Fitting a helical minibinder to D-ribose pyranase

A surface that mixes greasy side chains with charges of both signs is an awkward one to cover. A binder has to bury the nonpolar groups without stranding a charge or crowding it against its own kind. The site on D-ribose pyranase from Spiroplasma helicoides posed that problem, with phenylalanine, isoleucine and leucines set among lysines and carboxylates across strands, helices and loops.

The target sequence was: MLKSNFINSNILEVVSKMGHFDTICICDAGLPIPKEVVRIDLSYVKGKPPFLDLVNSFAEIFSFQKVILASEIKTENSENLNALKKIIDPNKMEFLPHEDFKKLTKNCVAIIRTGECTKFSNIILESGVNF

The starting binder, a helical protein of 90 residues, was: SAEDERKTAAVAAKLEGEARAEFHRMVLRLNHAVLMIEILLRKGKEDPDILRQLKTYVAAAKRSAAELRARFGTRLAVKKIRELEREVYS

A model of the two together, with the target as the first chain:
Amino acid sequence: MLKSNFINSNILEVVSKMGHFDTICICDAGLPIPKEVVRIDLSYVKGKPPFLDLVNSFAEIFSFQKVILASEIKTENSENLNALKKIIDPNKMEFLPHEDFKKLTKNCVAIIRTGECTKFSNIILESGVNF
Amino acid sequence: SAEDERKTAAVAAKLEGEARAEFHRMVLRLNHAVLMIEILLRKGKEDPDILRQLKTYVAAAKRSAAELRARFGTRLAVKKIRELEREVYS
Repeated sequence: MLKSNFINSNILEVVSKMGHFDTICICDAGLPIPKEVVRIDLSYVKGKPPFLDLVNSFAEIFSFQKVILASEIKTENSENLNALKKIIDPNKMEFLPHEDFKKLTKNCVAIIRTGECTKFSNIILESGVNF
Repeated sequence: SAEDERKTAAVAAKLEGEARAEFHRMVLRLNHAVLMIEILLRKGKEDPDILRQLKTYVAAAKRSAAELRARFGTRLAVKKIRELEREVYS
């Protein structure tokens, strides 16, 4: 058994192959996922798993140098943004309009879908190095 | 010898695969940079955050290009870089 709390085999497989500058997205239930991008769908009912629970757990195993969020989260979901700031150094946060955010999801190695139903709960994490 | 040729071919195939992977990373970094330019053009003015992102991804793409040149130096990598340049500047 892995010693880590993070045991999802589909996510661990993808993450183990990621290098510097590769990106992965964690998204809400509503984000359109491009056909060409690997879909890891964790949702099973509305709200579950919550976006923040997954981001918090993922940050414990993933070395990232920046994250990208939709600018609209600042006004439409400040509650989740404030919670994200407790998990992720705000200096690592970059914001783009949601339409441009969606264009960048095509470059992700995978998109992990949560059951989150609150607006603009989507994040792209860019791999750093841990050495 | 036939074994030496097999070992050489296996090494060449691995190097080609690594070159293709590095070239793909370079393309993704350039795609990101192009998006930053499109945002700046839509704004019609400077945006320090977007400019910083643009510089970062251009620098990362240059590092990938340098790695391709230094490590692989392959005719395939050069051909694909030229194809990308034509697409960007068409």

All structures and outcomes here were computed, with each design judged at its predicted interface, and none was measured. The starting design served as the first lead, although the model could not place it on the target with confidence. Each variant was made from the current lead and compared with it. Substitutions always refer to the binder.

The first variant, R29A+E38S, was a poorer predicted binder than the start. It replaced long charged side chains on helix 2 with small neutral ones. Neither design had a dependable placement, so no particular contact could be blamed.

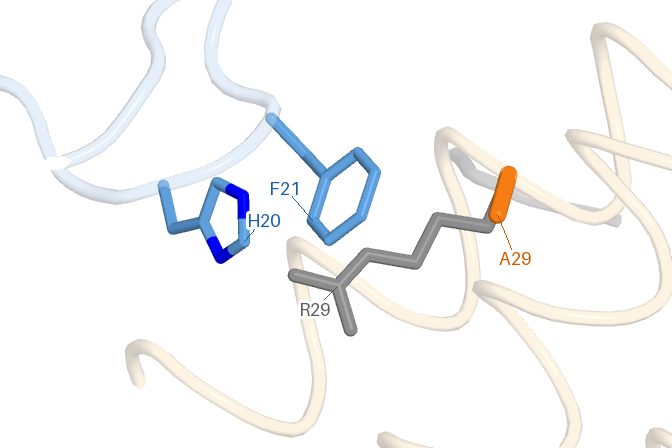
R29A near target H20 and F21, with the old side chain gray, the new one orange and target residues blue, as in the other close-ups. In every panel, a dashed line is a polar contact in that particular model; a bond that most other predictions lack is treated as absent in the text.

Q53I, on helix 3, also lowered predicted affinity. A branched hydrocarbon took the place of an amide that could form hydrogen bonds, but the docking remained too uncertain to say why that hurt.

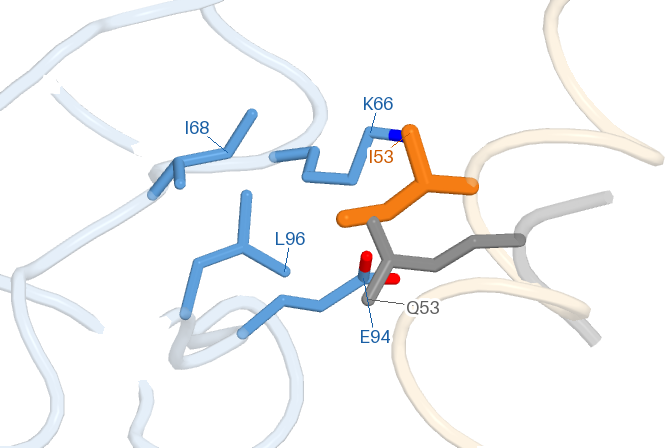
Q53I with target K66, I68, E94 and L96.

R29N+Q53I left predicted affinity about where it had started. Since Q53I alone had been unfavorable, the asparagine may have offset it, though there was still no reliable complex to interpret. The starting design remained the lead.

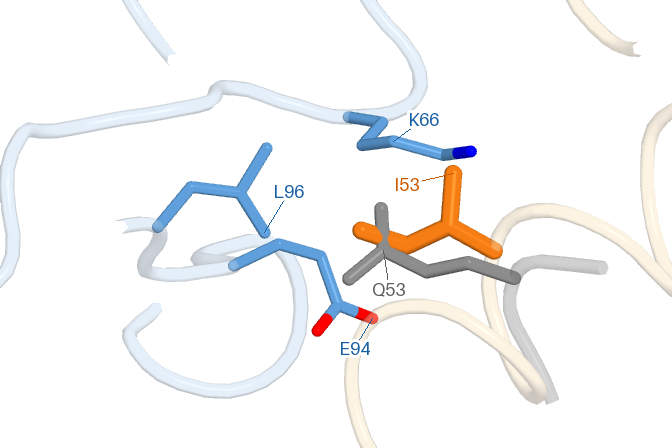
Q53I with target K66, E94 and L96.

N31S+I39L made the design less likely to bind, by the model. Both were conservative substitutions on helix 2, a smaller polar residue and a rearranged hydrocarbon, and the binder again failed to settle in a definite position.

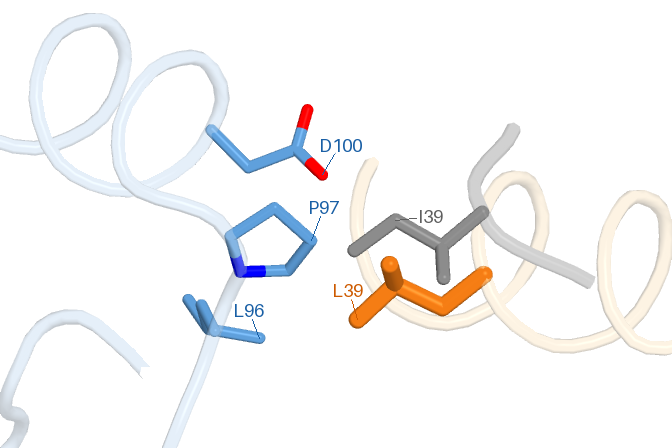
I39L beside target L96, P97 and D100.

Q53S+T74V gave a better predicted binder and became the current lead. There was now an interface to read, in which binder S53 formed a hydrogen bond with target K66. A short hydroxyl suits a lysine neighbor, offering an acceptor with little bulk. V74, in a loop, made no consistent contact with the target. Serine was the more obvious contributor, but the valine could have acted through the binder's fold.

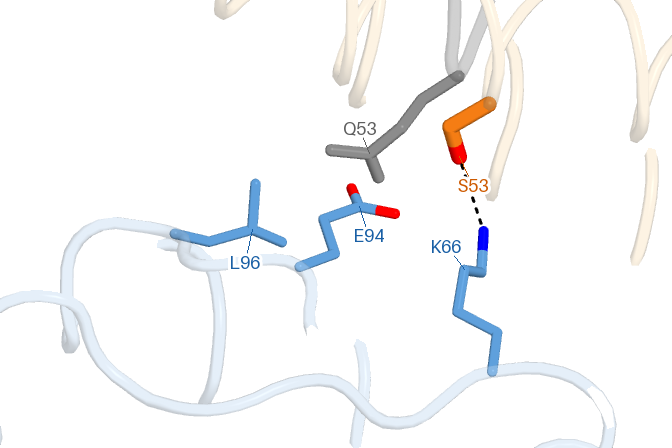
Q53S with target K66, E94 and L96.

With I39N+T56Y+R63D, predicted affinity was much higher, and all three were carried forward. Binder N39 lay against target L96 and D100, as the isoleucine had. Y56 kept the threonine's contact with target F21, leaned on Q65, and hydrogen bonded to H20 and Q65. R63 had only grazed F21, and D63 had no lasting partner.

Contacts also changed along helix 2. Binder R25 reached target V109, R29 formed a salt bridge with D22, and H32 left L104 and met T23. Binder L35 lost target K103, and R42 was no longer close to that lysine, which presumably relieved some repulsion. This variant alone could not show which substitution was responsible.

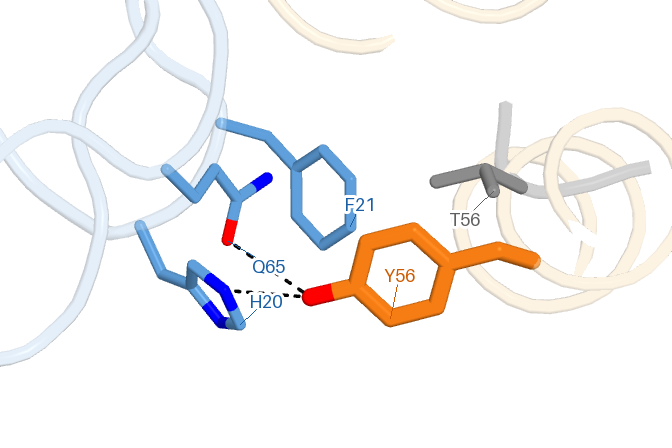
T56Y with target H20, F21 and Q65.

The reversion N39I produced a far poorer predicted binder. The isoleucine touched target D100 but not L96, and the binder shifted. The recently gained contacts of binder R25, R29 and H32 disappeared, H32 returned to target L104, and R42 again approached the like charge of K103. Position 39 therefore mattered in its own right. An amide is probably a better neighbor than a hydrocarbon for the D100 carboxylate, and it seemed to influence the seating of the whole helix.

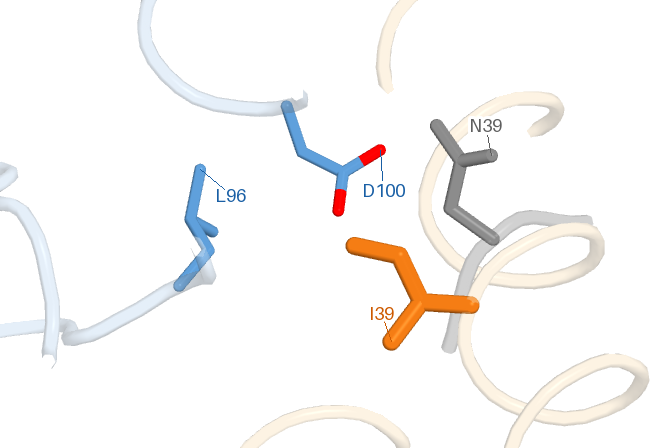
N39I with target L96 and D100, the old binder laid onto the new pose.

H32Y left the design much less likely to bind, by the model. The binder's histidine had rested on target T23 and hydrogen bonded to E126, and with tyrosine no trustworthy placement remained. The longer ring may not have fitted the space available among this lead's other side chains.

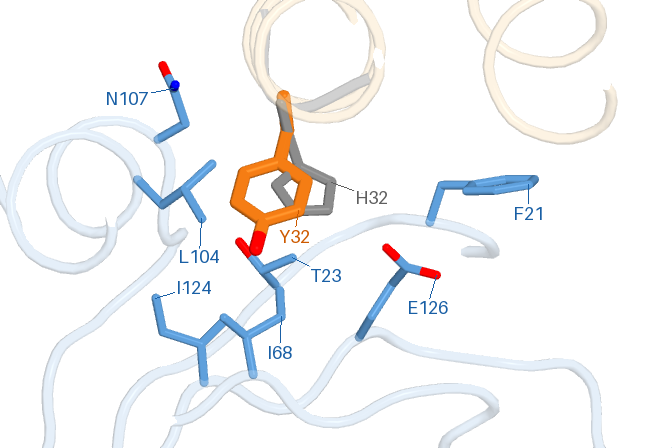
H32Y among target F21, T23, I68, L104, N107, I124 and E126, the variant laid onto the earlier design's pose.

Predicted affinity fell steeply with L40N+I50Y+Y57F. In the lead, binder L40 lay against target E94 and I50 just brushed it, while Y57 contacted F21, K66 and E126 and hydrogen bonded to that glutamate. The variant had no well-defined docking. Removing the tyrosine hydroxyl was a plausible cause, but so was making position 40 polar or position 50 bulky.

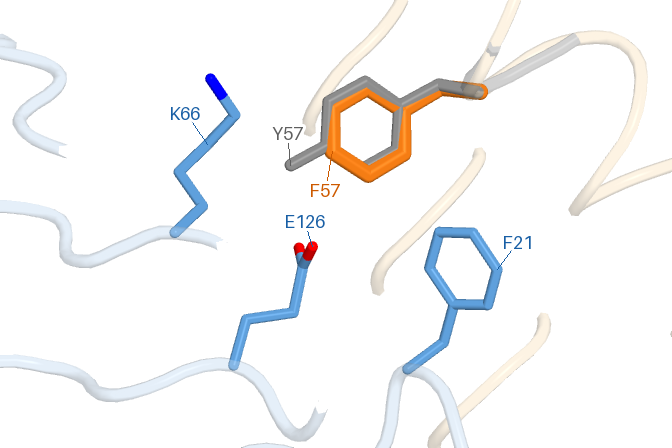
Y57F with target F21, K66 and E126, the variant laid onto the earlier design's pose.

L28F+Y57F was likewise a much poorer predicted binder. L28 had sat against target N107 and V109. The phenylalanine kept N107 and reached T23, I68, L104 and I124 in a shifted pose, while F57 had no steady hold on the target. Binder E5 gained a salt bridge to target K106 and H24 a hydrogen bond to N107, but R25 lost V109 and R29 lost H20 and F21. A well-surrounded ring at position 28 apparently did not make up for what was surrendered.

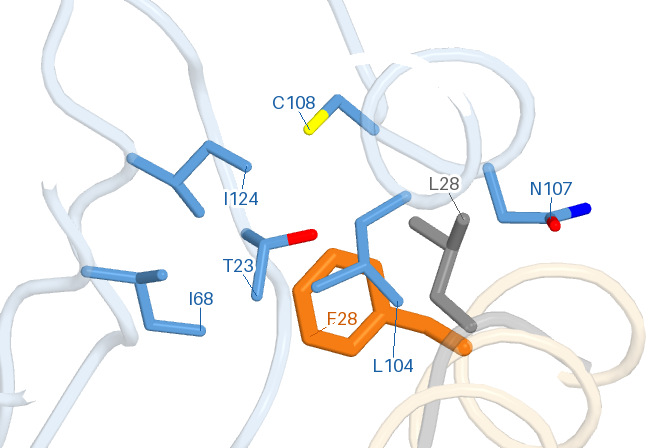
L28F among target T23, I68, L104, N107, C108 and I124, the old binder laid onto the new pose.

Y57S lowered predicted affinity sharply, and the model could no longer place the binder. This isolated position 57. Serine kept a hydroxyl but presumably could neither reach target E126 nor cover F21 and the aliphatic stem of K66. Tyrosine did both jobs with one side chain.

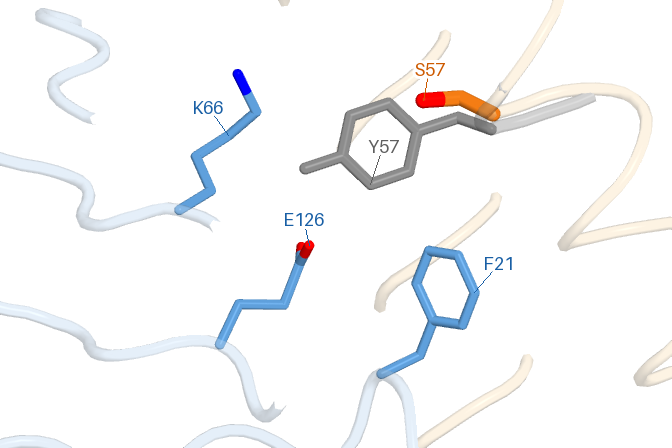
Y57S with target F21, K66 and E126, the variant laid onto the earlier design's pose.

The reversion Y56T made the design more likely to bind, by the model, and became the current lead. Threonine gave up the hydrogen bonds to target H20 and Q65 and kept only the contact with F21, so the contacts did not explain the gain. It did show that the tyrosine's extra bonds were dispensable, and suggested that Y56 had been a passenger in the earlier triple substitution.

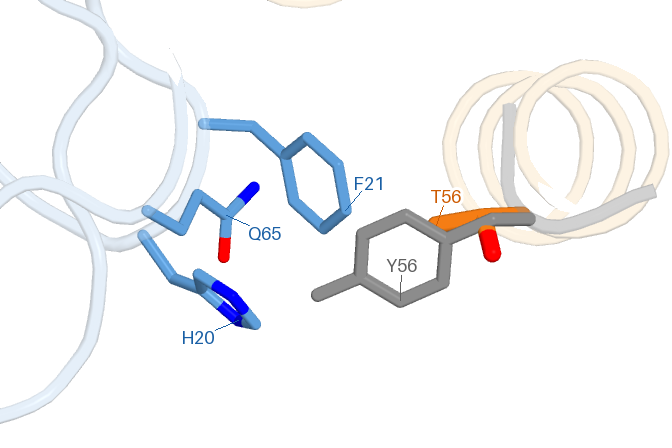
Y56T with target H20, F21 and Q65.

L28F+H32Y+K43Q gave a far lower predicted affinity. F28 again reached toward target I68 and I124 in a displaced pose. Y32 lay against K66, I68, L96 and L104, having abandoned the histidine's partners T23 and E126. Binder K43 had formed a salt bridge with target E94, hydrogen bonded to the F95 backbone and lain along L96, and the neutral glutamine retained none of this. Binder E18 and R25 also lost target K17. Both variants containing F28 had shifted in a similar way, which cast suspicion on that ring without isolating it.

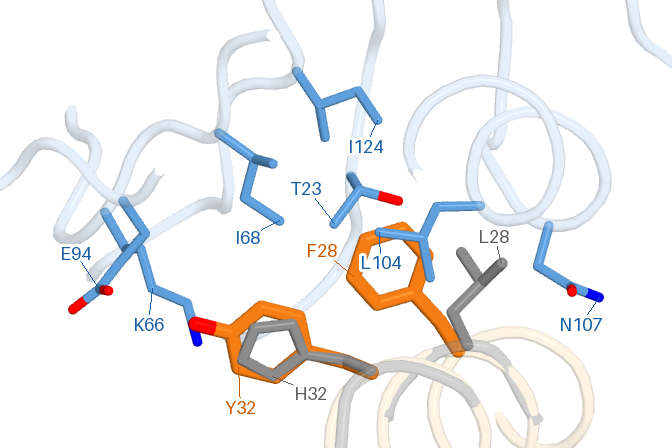
H32Y and L28F with target T23, K66, I68, E94, L104, N107 and I124, the old binder laid onto the new pose.

N39I, now made in the lead with T56, was again much less likely to bind, by the model. This time isoleucine touched both target L96 and D100, just as asparagine did, yet the binder still moved. Binder H32 gained target L104, L35 gained D100 and M36 gained L96, while E18 lost K17 and R25 lost both K17 and V109. The same local neighbors thus concealed a different overall fit, strengthening the inference that asparagine helped set the position of helix 2.

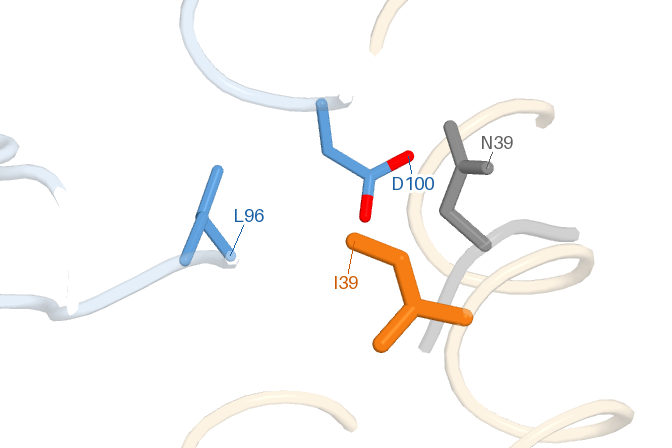
N39I with target L96 and D100, the old binder laid onto the new pose.

R29S+S53T yielded a much poorer predicted binder, with no reliable docking. Binder R29 had hydrogen bonded to the backbone of target H20, lain against F21 and paired with D22, a set of tasks for which serine is too short and lacks the charge. Threonine at 53 kept the hydroxyl that had bonded to target K66 but added a methyl branch. Losing the arginine looked the likelier cause, though the two effects were not separated.

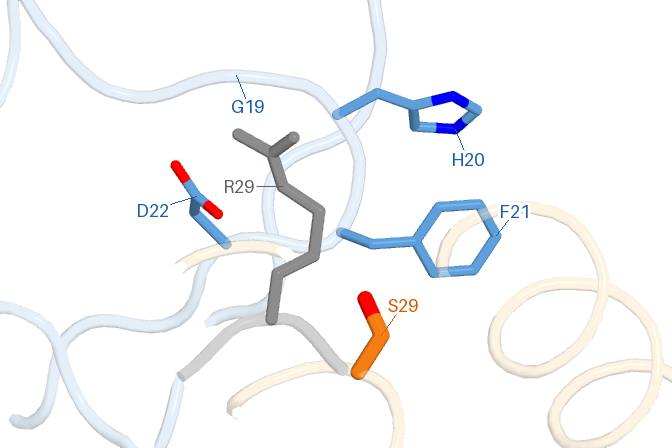
R29S with target G19, H20, F21 and D22, the variant laid onto the earlier design's pose.

E18A made no appreciable difference to predicted affinity, and the lead kept its glutamate. Alanine removed the salt bridge to target K17 and made no contact in its place. That ion pair, at the end of the interface, probably gained little over leaving both charges in water.

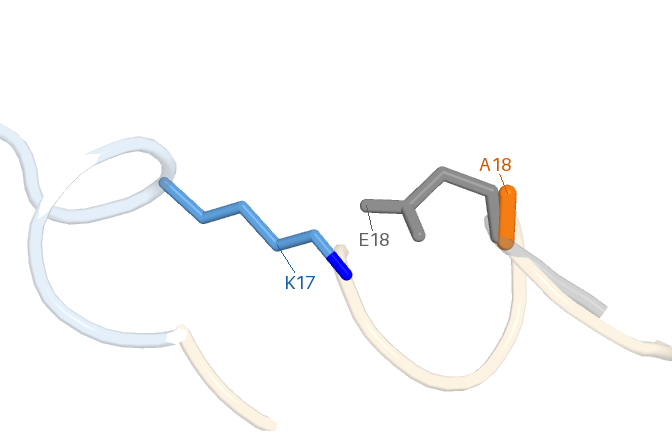
E18A with target K17.

R25K+L35V+K43W was far less likely to bind, by the model, and lacked a convincing placement. Binder R25 had lain against target K17 and V109, L35 against K103 and L104, and K43 along the strand from E94 to L96. Tryptophan could not replace the lysine's salt bridge, and valine is a poorer helix former than leucine, but any of the three substitutions might have done the damage.

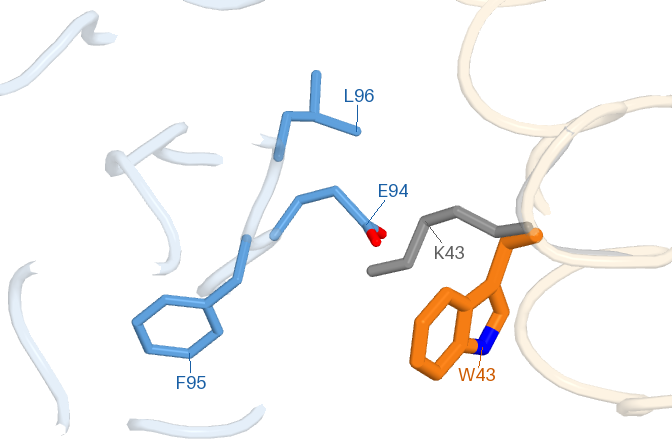
K43W with target E94, F95 and L96, the variant laid onto the earlier design's pose.

H32Y+L35A+E46G was about as good a predicted binder as the lead and did not replace it. Here Y32 kept the contact with target T23 and the hydrogen bond to E126, and also reached L104. A35 lost K103 and only skimmed L104 and N107, while binder N39 lost its contact with D100. Loop position 46 stayed uninvolved. Shrinking residue 35, about a helical turn away, may have made room for the tyrosine, although this design also differed at positions 46 and 56 from the one carrying H32Y alone.

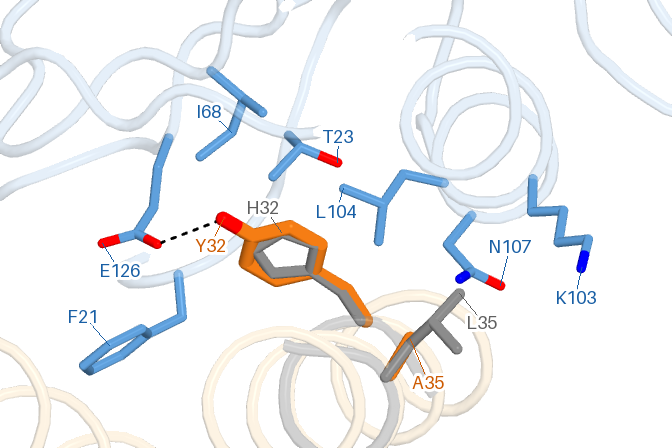
H32Y and L35A with target F21, T23, I68, K103, L104, N107 and E126.

The best design overall was the lead established by Y56T, which differed from the start by I39N+Q53S+R63D+T74V. It was a far better predicted binder, with a confidently modelled interface. Its sequence was: SAEDERKTAAVAAKLEGEARAEFHRMVLRLNHAVLMIENLLRKGKEDPDILRSLKTYVAAAKDSAAELRARFGVRLAVKKIRELEREVYS

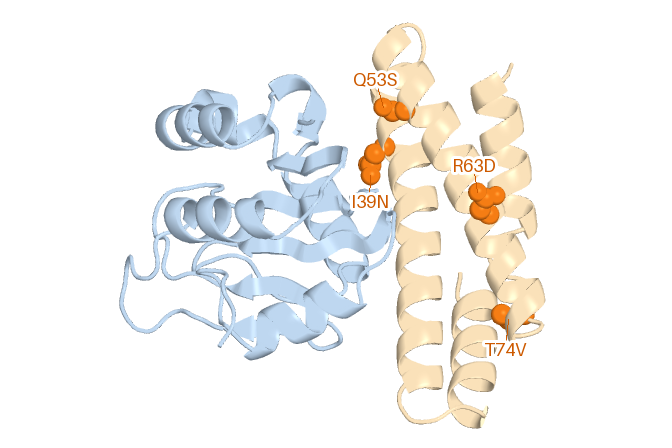
The final complex, with the target pale blue, the binder pale orange and side chains that differ from the start as orange spheres.

For this target, the predictions favored a long helix 2 laid across the site, supported by helix 3. The clearest preferences, each tested singly, were asparagine over isoleucine at binder position 39, beside target L96 and D100; tyrosine over serine at 57, covering F21 and K66 and bonding to E126; and threonine over tyrosine at 56, against F21. Position 32 favored a ring able to bond to E126, with histidine the safer choice and tyrosine tolerated only in the variant that also carried A35 and G46.

The favored design also matched the target's carboxylates with long basic side chains, binder R29 to D22, R42 to D100 and K43 to E94, and offered K66 a small hydroxyl from S53. Aliphatic residues supplied the cover, with binder L28 on target N107 and V109, L35 on K103 and L104, M36 on I68 and L104, L40 on E94 and A60 on F21, and R25 lay against K17 and V109. Those assignments rested on modelled contacts and grouped substitutions, so they were less certain, and the salt bridge from E18 appeared optional. The predictions argued against stripping the charge from 29 or 43, letting R42 approach target K103, or adding aromatic bulk, as at 28, that came with new contacts but a displaced helix.